The binder covered a largely polar, acidic patch on the bromodomain of human Bromodomain and WD repeat-containing protein 1, made up of helical surface and the adjoining loops. It was a 63-residue minibinder with two helices. All structures and outcomes here were computed, so effects on binding are a model's presumably sensible estimates rather than measurements.

Target: YVESNWKKQCKELVNLIFQCEDSEPFRQPVDLVEYPDYRDIIDTPMDFGTVRETLDAGNYDSPLEFCKDIRLIFSNAKAYTPNKRSKIYSMTLRLSALFEEKMKKI

Starting binder: QESEEERRARLLRRMTERLQQRLYERHNGGPYDPGISLEQFSPEALREFRRRSRRIVRYLERQ

A model of the two together, with the target as the first chain:
């Protein structure tokens, strides 16, 4: 852990993620009309829009809290996706790799 | 499709529930579920929840 303005760095990372095409399915909550069984499988929905608002509200006390919410987005996508060869699953893997690479420097 | 009022209500619910989960697990040492009442939170977790939840409300009202 480098002593720095982690909130600014997390905001920059979220902005980068929103610019990535791979984030498109995760920018807002999963639509329960489109996926009516979603809450049968996923206990704690999370999305990058909610993370951004949480960060802007000052409601993360540590980079770890931020990181756990981002990782929750990815674990939810993997848990809900029945086909690991789907576009959604591949987008999740690529975005997760980018996130973990950038997160090492925070 | 979603009104700004509905969006704020959704964000408030999600942020406060996630905050409850983080604080419960940090201070009480067990897994959180939505059936857990605030009375089951430690005094420290409850004080922190009240302080941070007011901050969330204030932020969302300024949106």
């Amino acid at each position: 852990y480098v002593e720095s303005n982690w909130k600014k760095q997390c905001k920059e990372l979220v902005n980068l993620i929103f610019q990535c095409e791979d984030s498109e399915p995760f920018r807002q909550p999963v639509d329960l009309v489109e996926y009516p069984d979603y809450r049968d499988i996923i206990d704690t929905p999370m999305d990058f829009g909610t993370v951004r608002e949480t960060l802007d509200a000052g409601n993360y006390d540590s980079p770890l809290e931020f990181c756990k919410d981002i990782r929750l987005i990815f674990s939810n996508a993997k848990a809900y996706t029945p086909n690991k060869r789907s576009k959604i699953y591949s987008m999740t893997l690529r975005l997760s790799a980018l996130f973990e690479e950038k997160m090492k420097k925070i | 499709q979603e009104s700004e009022e509905e969006r704020r209500a959704r964000l408030l619910r999600r942020m406060t529930e996630r905050l409850q989960q983080r604080l419960y697990e940090r201070h009480n040492g067990g897994p959180y579920d939505p059936g857990i009442s605030l009375e089951q939170f430690s005094p420290e977790a409850l004080r922190e929840f009240r302080r941070r939840s007011r901050r969330i409300v204030r932020y969302l009202e300024r949106q």

At the outset, the binder's first helix laid L11 and M15 against target E53, while R7, R14, R18, R22 and R26 paired with target carboxylates. From the second helix, R52 and I56 met target N59, and Y59 lay over target D56 and A57. Each step changed the incumbent, the best binder so far.

## Step 1: E44A, R47A, Y59H

E44A, R47A and Y59H came out ahead in the prediction and were kept. On the second helix, histidine preserved the tyrosine's hydrogen bond to target E53 and its packing against D56 and A57, while positions 44 and 47 stayed off the interface. Binder R14 picked up target P45, and binder R26 paired with target D61. No single change can take the credit.

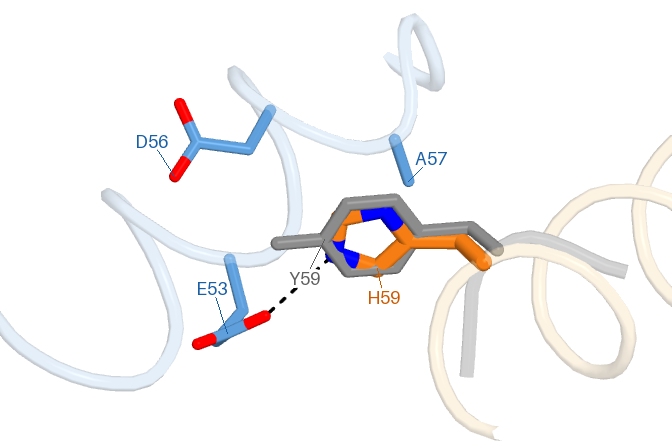
Y59H beside target E53, D56 and A57, with the old side chain gray, the new one orange and target residues blue. Each close-up shows one of several predicted models, with close polar atoms joined by dashes; only those that persist from model to model count as bonds in the text.

## Step 2: E4P, R14A, I36V

With E4P, R14A and I36V, the design moved ahead in the prediction and became the incumbent. On the first helix, R14 had rested against target P45 and T50, whereas alanine only grazed T50. Positions 4 and 36 had no lasting contact. The long arginine seemed dispensable, though the contacts do not explain the gain.

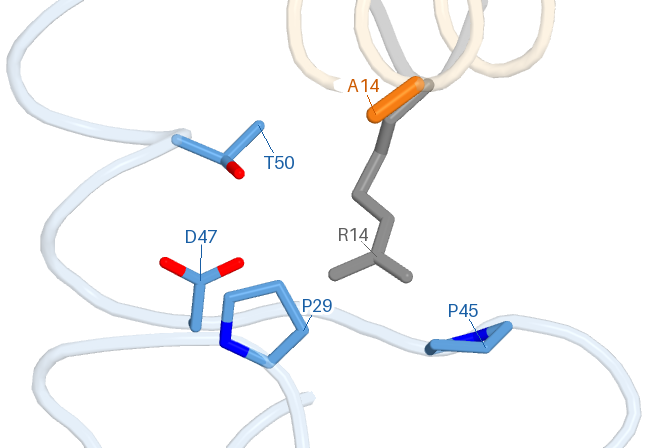
R14A with target P29, P45, D47 and T50.

## Step 3: E17S, H27E, E61R

E17S, H27E and E61R came out level with the incumbent and were dropped. None of these helical positions engaged the target before or after, which may be why rearranging their charges mattered little. Binder Q63 lost a hydrogen bond to target E53 at no evident cost.

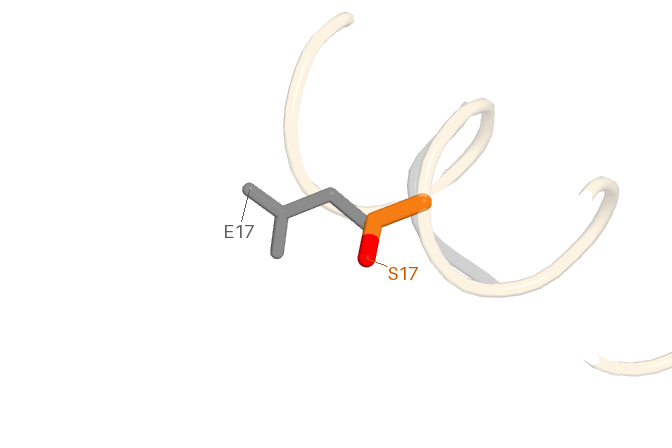
E17S, with no target residue near enough to draw.

## Step 4: L38P, V57I, H59Y

The prediction was essentially unmoved by L38P, V57I and H59Y, so the incumbent stayed. Tyrosine reproduced the histidine's contacts and also leaned on target E53, suggesting that either ring suited this background. Loop position 38 and second-helix position 57 remained outside the interface.

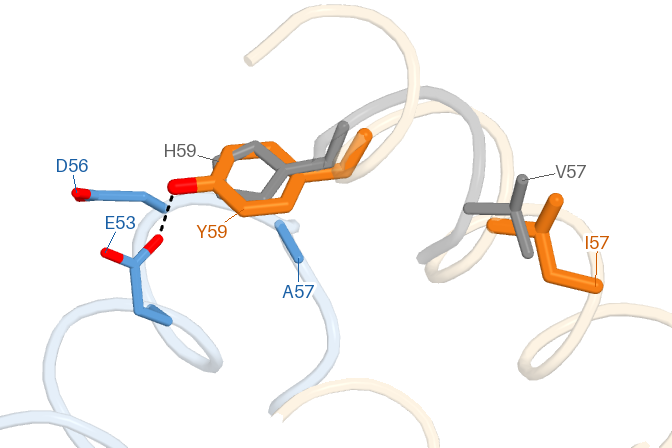
H59Y and V57I with target E53, D56 and A57.

## Step 5: Q21Y, R22Y, Q63K

Q21Y, R22Y and Q63K fell far behind in the prediction and were discarded. From the first helix, R22 had formed salt bridges with target E65 and D69, lain against Y60 and hydrogen-bonded to the N59 backbone. Tyrosine reached only target E65, with packing and a hydrogen bond. Binder position 21 still brushed target T44, and K63 replaced a hydrogen bond to target E53 with a salt bridge. Losing the arginine's charged network is the likeliest cause, although it was not tested alone.

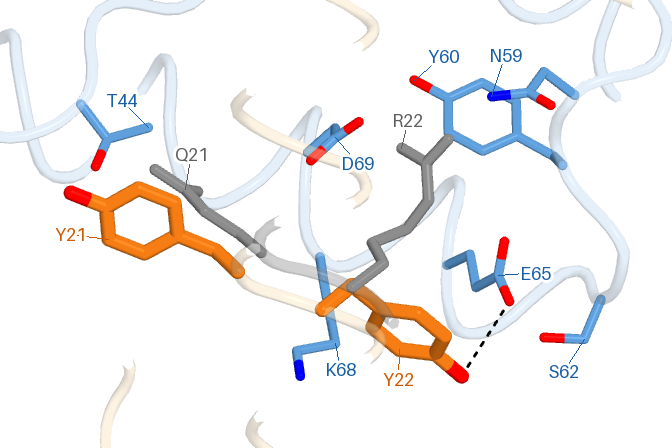
R22Y and Q21Y among target residues including T44, N59, Y60, E65 and D69.

## Step 6: L19R, H59V

The pair L19R and H59V came out far behind and was not kept. On the first helix, L19 had just skimmed target N59, while binder H59 had engaged target E53, D56 and A57. The variant could not be placed reliably, so its contacts are unknown. A short, branched valine may be a poor substitute for a ring, or arginine may not fit at 19.

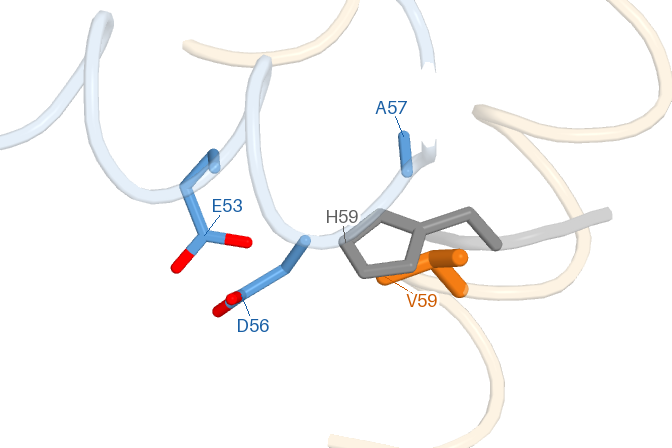
H59V with target E53, D56 and A57.

## Step 7: Q20L, H27E, L46R, R55N

Together, Q20L, H27E, L46R and R55N edged slightly ahead in the prediction and were carried forward. These helical positions had no persistent target partner in either form. Elsewhere, binder R51 gained a salt bridge to target D61, and binder R52 settled against D61 while losing a hydrogen bond to target N59. Any benefit was presumably indirect.

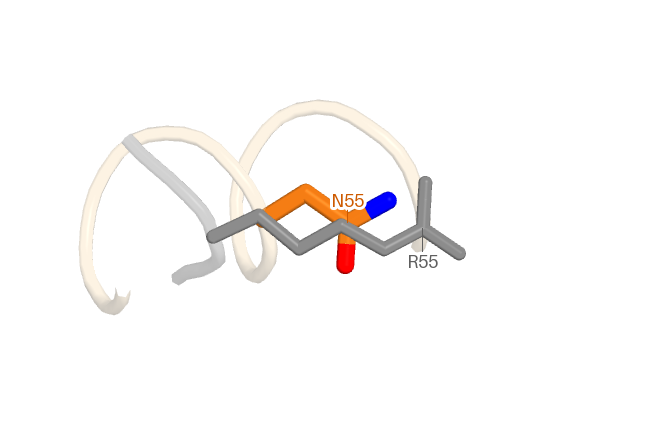
R55N, with no target residue within drawing range.

## Step 8: S37T, R58E

S37T in the loop and R58E on the second helix finished about even, leaving the incumbent in place. Neither site held the target before or after. The bridge between binder R51 and target D61 disappeared, which suggests it had contributed little.

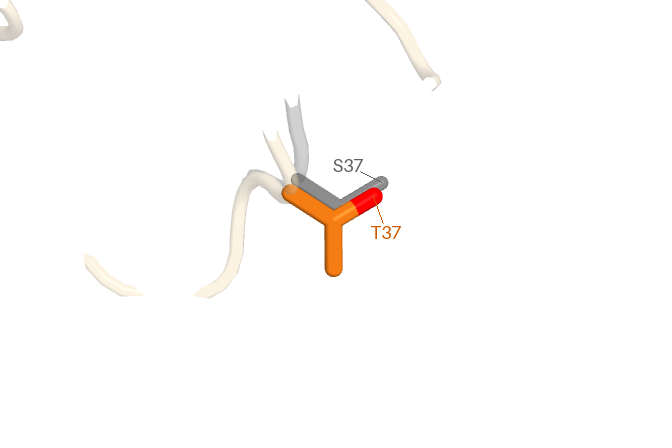
S37T, too far from the target for its residues to appear.

## Step 9: F41L, V57E

F41L and V57E put the design ahead in the prediction, making a new incumbent. Neither the loop position nor the second-helix position engaged the target directly. Binder R18 gained packing against target D69, and binder R52 recovered its hydrogen bond to target N59 while giving up a salt bridge to E65. These mixed shifts offer no clear explanation.

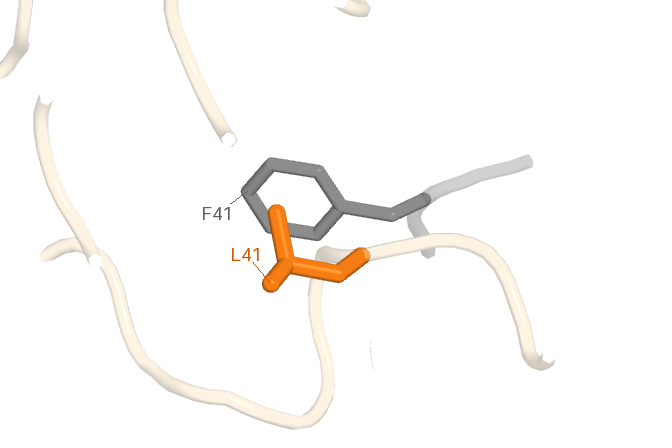
F41L, with no target residue close enough to show.

## Step 10: A14R, L20Q, L41F, H59Y

The reversions A14R, L20Q, L41F and H59Y landed far behind in the prediction and were rejected. Where alanine had grazed target T50, R14 lay against P29 and T50 and formed a salt bridge with D47. Binder Y59 matched the histidine's contacts, and positions 20 and 41 stayed unengaged. The contacts do not account for the loss: an interface can look richer and still fare worse.

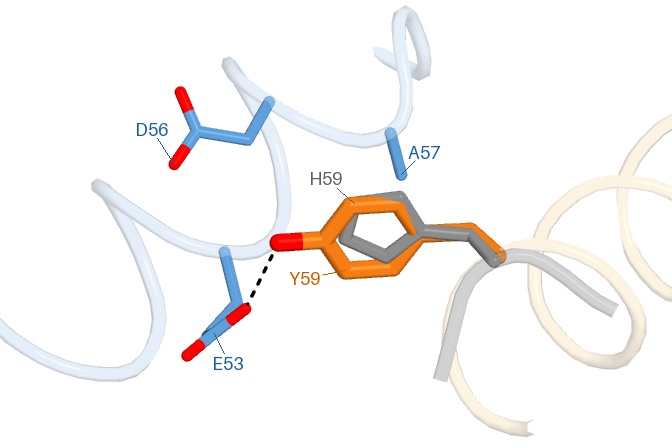
H59Y beside target E53, D56 and A57.

## Step 11: R50E, R58E, E61R

The charge reversals R50E, R58E and E61R came out level and were not adopted. All lay on the second helix, with no regular target partner before or after. New hydrogen bonds from binder Y32 to target D43 and from binder Q63 to target E53 brought no net advantage.

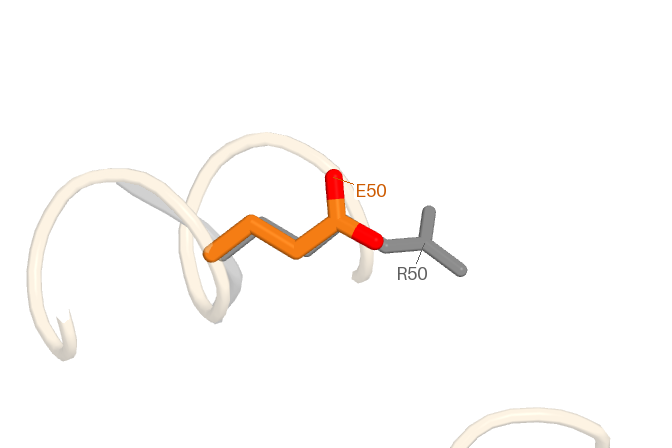
R50E, with no target residue nearby to draw.

## Step 12: T16S, G30Q

Little moved in the prediction with T16S and G30Q, and the incumbent stood. Both sites, on the first helix and the loop, stayed out of the interface. Binder Y32 gained hydrogen bonds to target T44 and the D43 backbone, while binder R18 lost packing against target D69 and approached the like-charged K68. These effects may have cancelled.

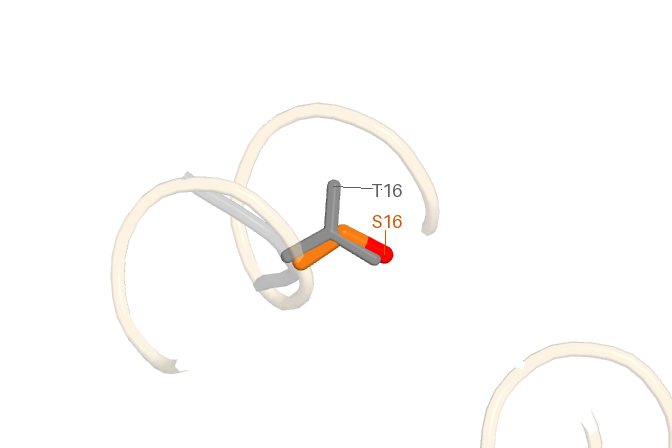
T16S, with the target too distant to be drawn.

## Step 13: Y24W, N28S, H59F

Y24W, N28S and H59F roughly tied with the incumbent and were set aside. Positions 24 and 28 had no stable hold on the target. Phenylalanine, whose ring lacks a polar group, gave up the histidine's hydrogen bond and packing with target E53 but still covered D56 and A57. That coverage may therefore matter more than the hydrogen bond.

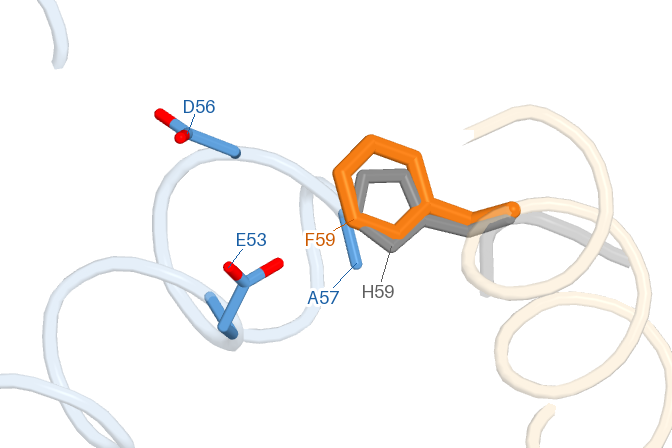
H59F with target E53, D56 and A57.

## Step 14: L19Q, L38P, A44E, H59Y

The design carrying L19Q, L38P, A44E and H59Y came out behind and was dropped. Glutamine lightly touched target T54 as well as N59, tyrosine kept the histidine's contacts, and positions 38 and 44 remained unengaged. Binder R22 lost its hydrogen bond to the target N59 backbone, and binder R52 rearranged its bonding there. Since L38P and H59Y were tolerated in step 4, suspicion falls on L19Q or A44E, though the background differed.

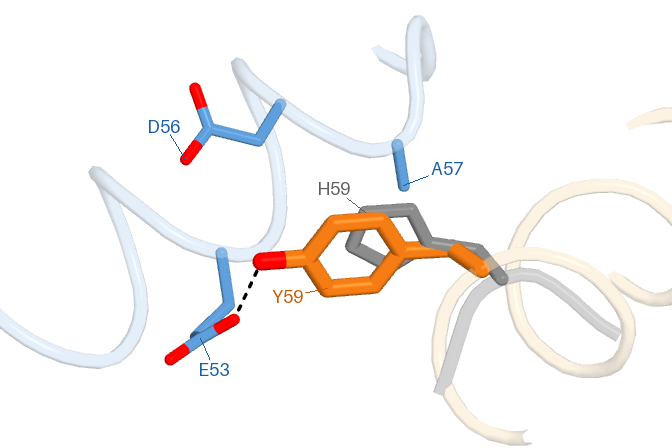
H59Y shown against target E53, D56 and A57.

## Step 15: R13Q, M15F, H59Y

R13Q, M15F and H59Y left the design far behind in the prediction, and the incumbent was retained. On the first helix, R13 had been uninvolved, but M15 had nestled against target E53 and T54. No dependable arrangement emerged for the variant. A rigid phenyl ring may not fit where flexible methionine did, although the other changes cannot be excluded.

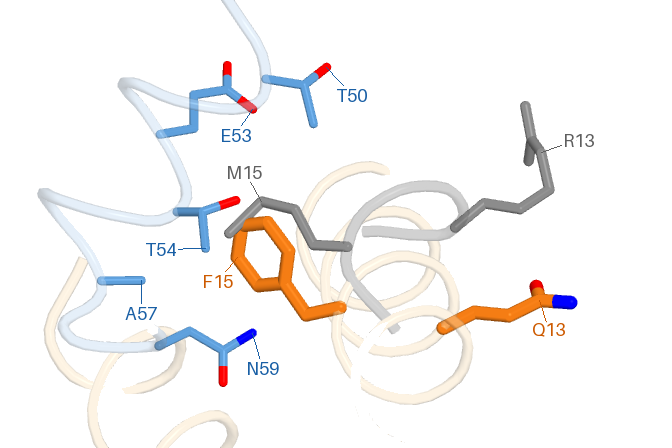
M15F and R13Q with target T50, E53, T54, A57 and N59.

## The resulting binder

The best design was that of step 9, far ahead of the start in the prediction and with a confidently modelled interface. It carried E4P, R14A, Q20L, H27E, I36V, F41L, E44A, L46R, R47A, R55N, V57E and Y59H.

Final binder: QESPEERRARLLRAMTERLLQRLYERENGGPYDPGVSLEQLSPAARAEFRRRSRNIERHLERQ

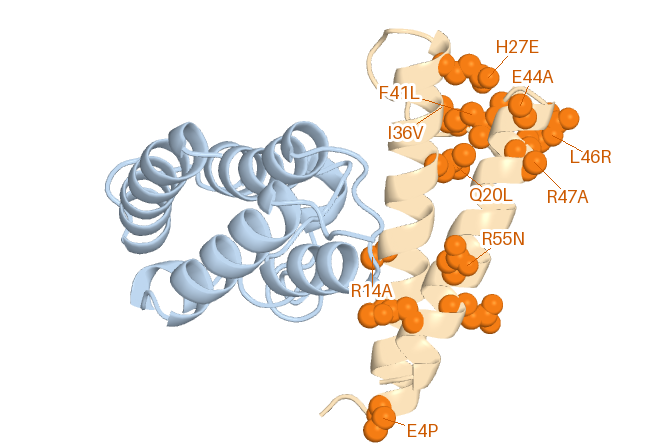
The final complex, with the target pale blue, the binder pale orange and side chains that differ from the start as orange spheres.

## What this target wants

The predictions favor arginines facing the target's acidic groups: binder R7 at target E53, R18 at D69, R22 at E65 and D69, and R52 at D61. The last two also hydrogen-bond to the target N59 backbone. Aliphatic side chains supply packing, with binder L11, M15 and L60 around target E53, and binder I56 against target N59. Of all these, only R22 and M15 were varied, so the rest are supported by modelled contacts alone.

At binder position 59, the predictions favor a ring over target D56 and A57. Histidine is the best supported, phenylalanine was tolerated, and tyrosine appeared in both level and losing designs. Alanine suffices at 14, and leucine is the safer choice at 19. The changes to avoid are tyrosine at 22, phenylalanine at 15, arginine or glutamine at 19 and valine at 59, though each lost in company with others. Extra salt bridges and peripheral hydrogen bonds did not reliably improve predicted binding.